Student: What is the target, and where does the binder sit on it?

Tutor: It is a 2'-5' RNA ligase family protein from Chitinophagaceae, possibly a single domain of it. The binder, a nanobody, is modelled against a site of strands, loops and helices that mixes histidines and aromatic rings with polar and positively charged side chains. All the structures and binding effects here come from computation, not measurement.

Student: The target sequence is: MSSILIVTLEMEEVYQRHFTDLRGKYFPAHANYLDAHITLFHHLPAGESEITTALEKAAQRKPVTLKVAGIVHFGNGVAYRLESEELQLLHVSLQQAFEPWLIRQDKQTLRPHITVQNKVTNFKAQQLHEALSQDFTPFDIKTTGLKTWRYLHGPWKAEKMFPFITL

The starting nanobody is: EVQLVESGGGVVQPGRSLRLSCAASGFTFSDYAMHWVRQAPGKGLEWIGNIDTGGEANYNPSLKSLVTISRDDSTNTLYLQMNSLRAEDTAIYYCARESLRSDDPNFFDTWGKGTLVTVSS

This is the structural model for those sequences.
Amino acid sequence: MSSILIVTLEMEEVYQRHFTDLRGKYFPAHANYLDAHITLFHHLPAGESEITTALEKAAQRKPVTLKVAGIVHFGNGVAYRLESEELQLLHVSLQQAFEPWLIRQDKQTLRPHITVQNKVTNFKAQQLHEALSQDFTPFDIKTTGLKTWRYLHGPWKAEKMFPFITL
Amino acid sequence: EVQLVESGGGVVQPGRSLRLSCAASGFTFSDYAMHWVRQAPGKGLEWIGNIDTGGEANYNPSLKSLVTISRDDSTNTLYLQMNSLRAEDTAIYYCARESLRSDDPNFFDTWGKGTLVTVSS
């Protein structure tokens, strides 16, 4: 079976820890194989050097800043909704570079998010959405780079980090 | 091989109802949550809703009053009932199998070819 490559946007450690703790609290333990993450591409072929080269080039920039803008309910789970014009432009440029390999879902306009609960009943998801929304105030998070992962039919194996340029 | 085949599309007049079917094969249908997604001309994918393995359906809030999703595990068939169709409901309608990946909501590992619904007077 060909390996599947996943691309994420990496956030600063303080935010990474914060959202991973929330995921640990609310995500069903039997289904929670991952830390919190921001997926940019769900399914690319592993082993394509053009993908690696495009990620290296795309990472030659200042870090993207994201606004955590709200909380969304998607039927059987809950996520934090993210907003960033910089990220949208970055994502479009990568979609153009990856065009020959994109699955249908990865061709869509990015709706960036951080999932803290999935694989639960609608009732549980609605309860969490209400609870998190009650005291929510938008805030910014900073990012550190792009990362590739190998999908292992549950857990992901970290493959390569493409850091943004810091001053 | 895992296959999903949609049927029931066609040209319908505004205000009418339409029922779409999705025939599944090549996997244990009852083990998977199933979804309907549509794509209008020149637009992105729009999630319609899902139905889980226990038969509980969840819907896009903007479509909730217009659609009903059901499944028949004995015939490996997913259904979408659409009522009071409008011109903006013209789209290709896809059924999709929810991935067992727990990482992302609404990631689908298998899609049907789609069935076209045209709502036109």

Numbering runs sequentially along each chain, without an antibody scheme. What happens in the first step, with F107K in the binder's CDR3?

Tutor: Predicted binding is greatly reduced. F107 rests against target H42 and I103, whereas the lysine variant cannot be placed with confidence. A flexible, charged side chain is probably a poor substitute for a ring on that patch. The starting design remains the current lead.

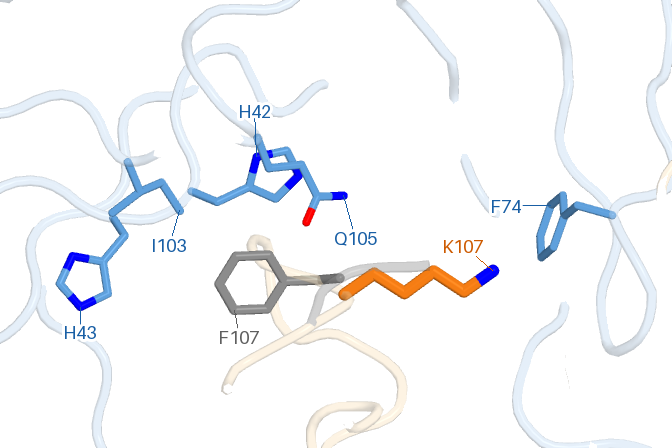
F107K is overlaid on the earlier design's pose near target H42 and I103, with the old side chain gray, the new one orange and target residues blue. Only one of the repeated predictions is pictured each time, with dashes for its possible hydrogen bonds; the discussion ignores those that don't recur across predictions.

Student: What about proline there, F107P?

Tutor: It underperforms in silico. No reliable pose emerges, but proline plausibly lacks the reach to cover target H42 and I103, and it also constrains the loop's backbone.

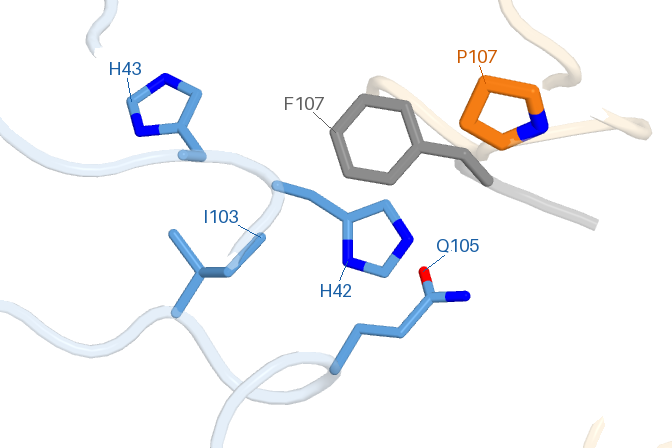
F107P is overlaid on the earlier design's pose beside target H42, H43, I103 and Q105.

Student: How does R101K, also in CDR3, fare?

Tutor: Predicted binding is reduced. R101 lies against target I6 and Y151 and hydrogen-bonds to the backbone of H42. The variant's placement is uncertain, but since lysine keeps the charge, arginine's length or its flat, hydrogen-bonding tip may be what matters.

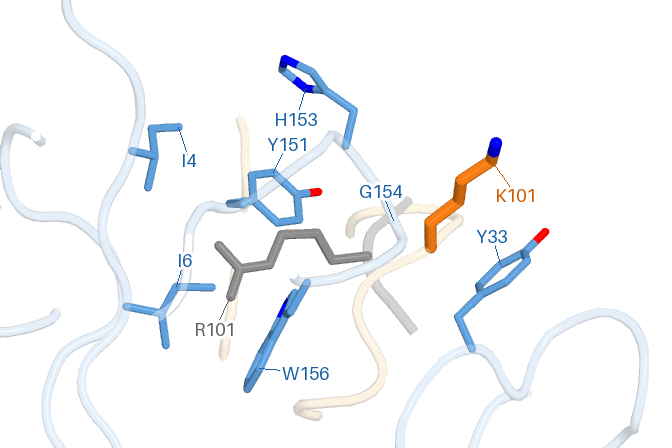
R101K is shown with target I4, I6, Y151 and W156.

Student: And D103E, further along that loop?

Tutor: Predicted binding is essentially unchanged, so the mutation is not kept. Both acids touch target L34, H37 and W156, while the residue's backbone hydrogen bond moves from target H37 to T115. Binder N58 also loses its contact with target G75 and its bond to N76. The longer acid seems tolerated.

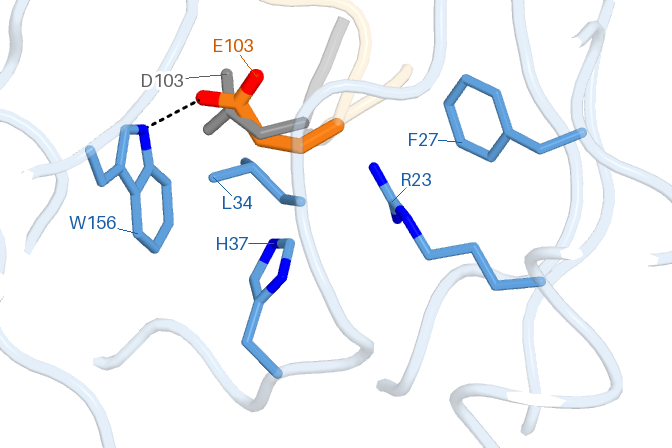
D103E appears among target R23, L34, H37 and W156.

Student: What does R101I do?

Tutor: This variant underperforms the current lead in silico. Its contacts cannot be read reliably, though isoleucine's short, nonpolar side chain has no way to reproduce arginine's hydrogen bond to the target H42 backbone.

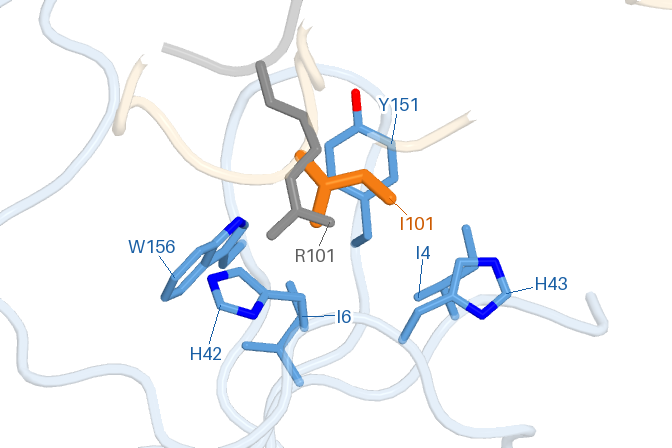
R101I is drawn with target I6, H42 and Y151.

Student: How about F107T?

Tutor: It reduces predicted binding. There is no trustworthy pose to inspect, but threonine is small and polar, so it probably leaves much of target H42 and I103 uncovered.

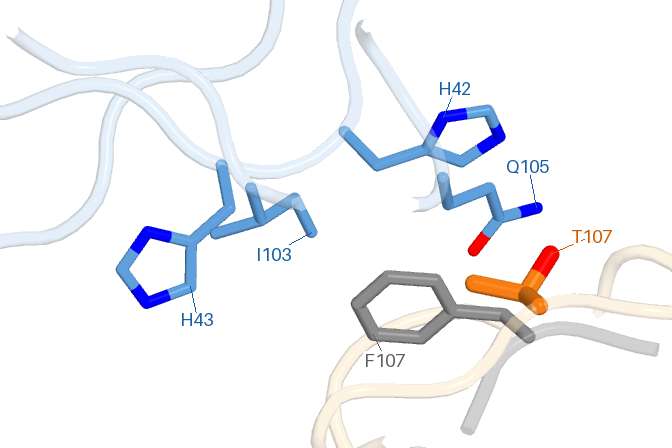
F107T is shown beside target H42, I103 and Q105.

Student: Turning to CDR2, what comes of N58Y?

Tutor: Predicted binding is greatly improved, and this variant becomes the current lead. N58 touches target G75 and N122 and hydrogen-bonds to N76 and N122. Tyrosine gives up those bonds, keeps the packing and extends it to target H73, which suggests that a broad ring suits this surface. Changes elsewhere may contribute: binder E98 and S102 gain hydrogen bonds to target N76 and N118 respectively, and binder F108 settles against target Q105, although binder Y94 leaves target R104.

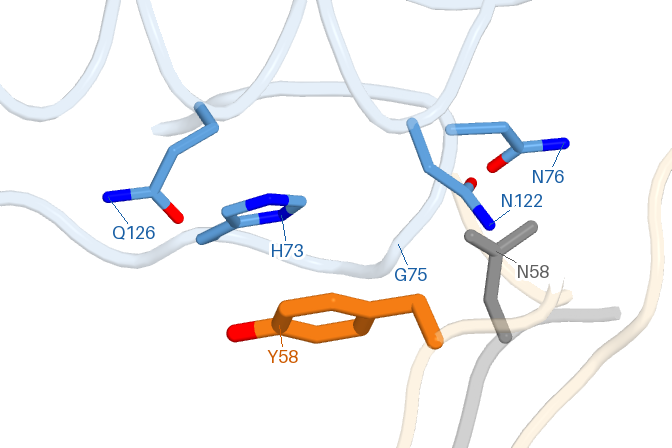
N58Y is shown with target H73, G75, N76 and N122.

Student: With Y58 in place, what does nearby E56D do?

Tutor: It performs about the same in silico and is not carried forward. Either residue hydrogen-bonds to target N122 through its own backbone, which may be why shortening the side chain matters little.

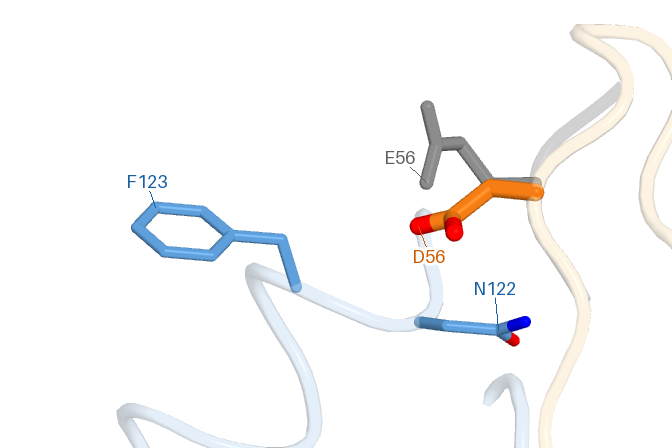
E56D appears beside target N122 and F123.

Student: And L100D in CDR3?

Tutor: It outperforms the current lead in silico by a wide margin and takes its place. Leucine and aspartate both only graze target K119. An acid near that lysine could be electrostatically favorable, and it may suit an exposed position better than leucine, but the direct contacts do not explain the gain. Elsewhere, binder W47, Y94 and P105 gain packing against target F74, R104 and N118 respectively. Binder R101 loses a backbone bond to target K119, and binder S102 and P105 lose packing against target A31 and H113 respectively.

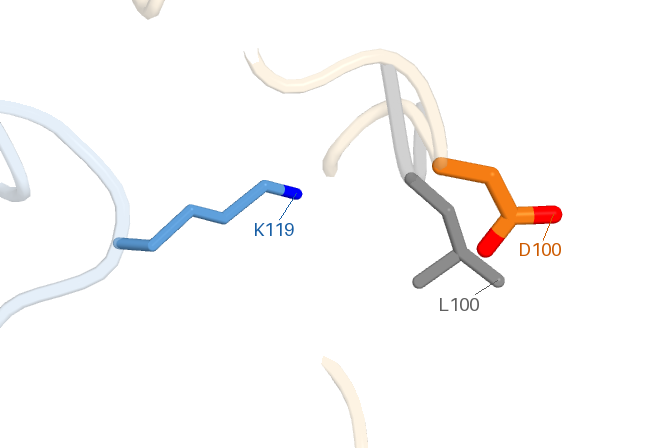
L100D is drawn next to target K119.

Student: On the design carrying Y58 and D100, how does F107H do?

Tutor: Predicted binding falls sharply. The variant has no dependable pose, so the reason is an inference: histidine keeps a ring, but a smaller, more polar one that may fit target H42 and I103 less well than phenylalanine.

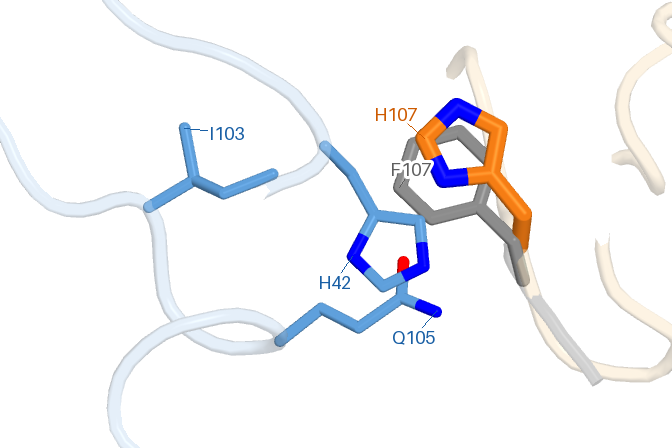
F107H is shown with target H42, I103 and Q105.

Student: What happens with Y58N, which returns that position to asparagine?

Tutor: It strongly underperforms in silico. Of tyrosine's packing against target H73, G75 and N122, only the N122 contact remains. Binder N50 and D52 lose hydrogen bonds to target N122, and binder W47 leaves target F74. New CDR3 contacts with target R23 and H37 apparently do not compensate, so Y58 stays.

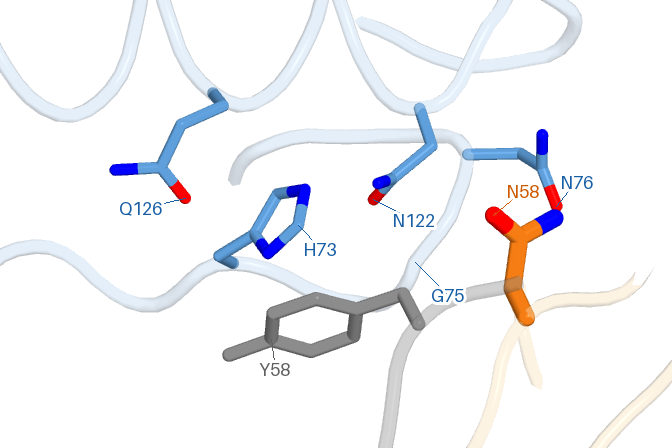
Y58N appears with target H73, G75, N76 and N122.

Student: What about H35W in CDR1?

Tutor: Predicted binding holds about level, and H35 is retained. Histidine just brushes target F74, and tryptophan only skims F74 and N76, while binder W47 loses its F74 contact. The extra bulk seems to add little useful packing.

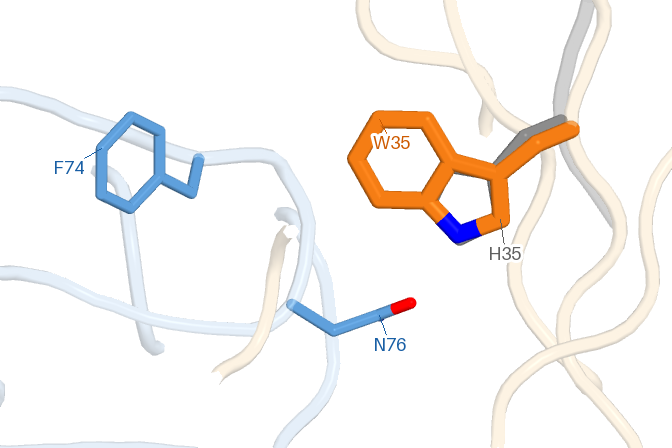
H35W is shown near target F74 and N76.

Student: How does P105L in CDR3 turn out?

Tutor: The result is a large reduction in predicted binding. Proline nestles against target F74, G77, T115 and N118, while leucine keeps only G77. Binder D103 and D104 also lose hydrogen bonds to target H37 and H113 respectively. Proline's compact, rigid ring probably both fits the surface and holds its neighbors in position.

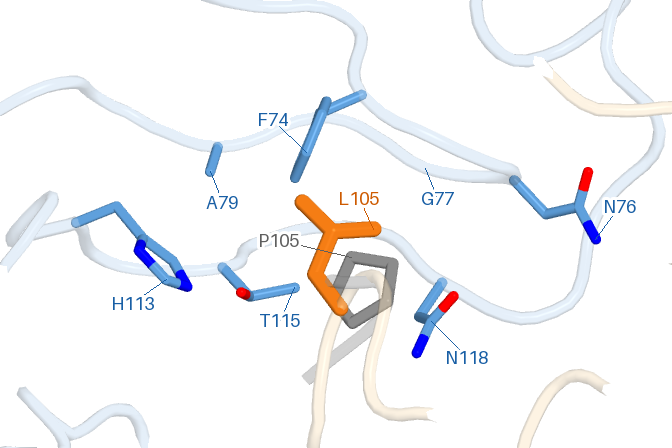
P105L is drawn among target F74, G77, T115 and N118.

Student: And an aromatic residue at 101, R101F?

Tutor: It falls far short of the current lead in silico. Phenylalanine still meets target Y151 but loses the bond to the H42 backbone. Binder D103 gains a salt bridge to target R23 and a bond to H37, yet binder W47, N50 and S102 lose contacts with target F74, N122 and F27 respectively. As with lysine and isoleucine, supplying only part of arginine's chemistry seems insufficient.

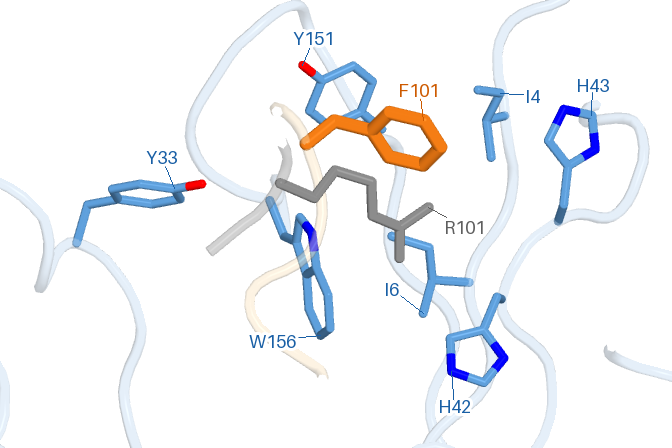
R101F is shown with target I6, H42, Y151 and W156.

Student: What is the effect of D103Q?

Tutor: Predicted binding is much reduced. In the current lead, D103 lies against target W156 and its backbone bonds to H37. Glutamine instead touches target F27, Y33 and L34, bonding to R23 and the backbones of A31 and Y33. Binder W47, N50 and S102 lose the same contacts as in the previous step. The neutral amide may draw the loop into a less favorable arrangement despite its new partners.

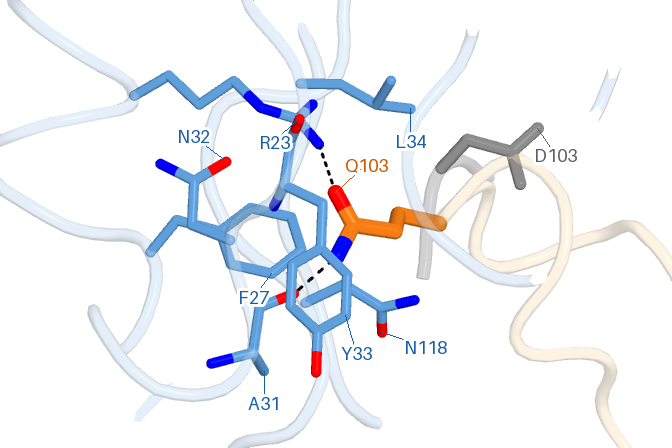
D103Q appears among target R23, F27, A31, Y33 and L34.

Student: And the shorter amide, D103N?

Tutor: It also underperforms heavily in silico. Asparagine trades the target H37 and W156 contacts for packing against F27 and hydrogen bonds with A31 and N118. Binder W47 leaves target F74, and binder N50 and D52 lose their bonds to target N122. Asparagine is about aspartate's size, and glutamate is tolerated in the starting design, so the negative charge is probably what counts.

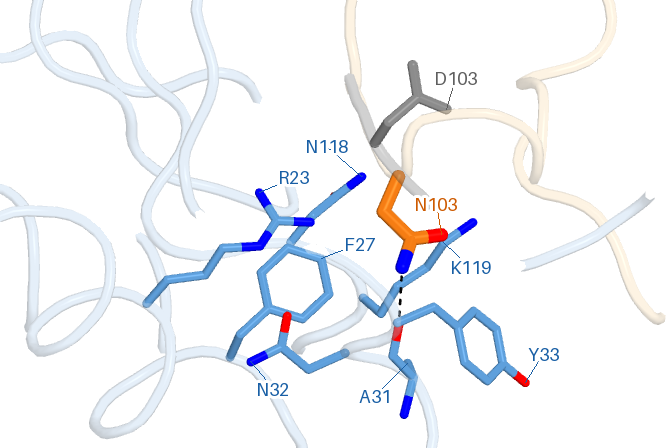
D103N is shown with target F27, A31 and N118.

Student: Which design comes out best overall?

Tutor: The one carrying N58Y and L100D. Its predicted binding is greatly improved over the start, and its interface is modelled with confidence.

Its sequence is: EVQLVESGGGVVQPGRSLRLSCAASGFTFSDYAMHWVRQAPGKGLEWIGNIDTGGEAYYNPSLKSLVTISRDDSTNTLYLQMNSLRAEDTAIYYCARESDRSDDPNFFDTWGKGTLVTVSS

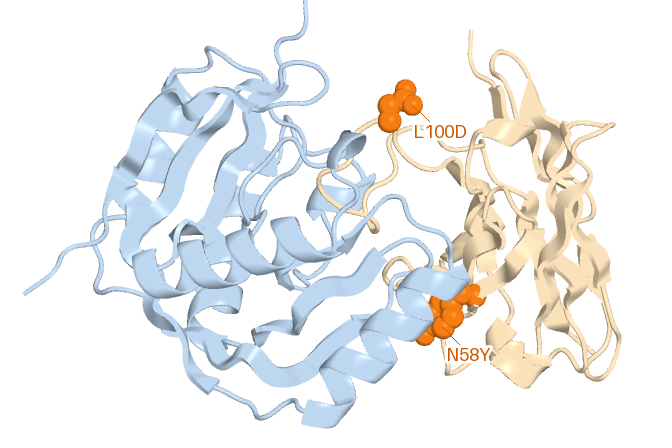
The whole final complex shows the target in pale blue and the binder in pale orange, with Y58 and D100 as orange spheres.

Student: So what does this target want from a binder?

Tutor: The predictions favor a CDR3 with quite specific side chains. Arginine at 101 reaches target Y151 and the H42 backbone, an acid at 103 sits by target H37 and W156, proline at 105 fits against target F74 and T115, and phenylalanine at 107 covers target H42 and I103. They also favor aspartate over leucine at 100, near target K119, and tyrosine over asparagine at 58, spanning target H73, G75 and N122.

Binder E98 forms a modelled salt bridge with target K119, and framework L45, Y94 and W111 gather around target R104, though no mutation tests these. The substitutions at binder 35 and 56 make little predicted difference. What the predictions disfavor is neutralizing 103, putting leucine at 105, or replacing R101 or F107, even with relatives as close as lysine and histidine.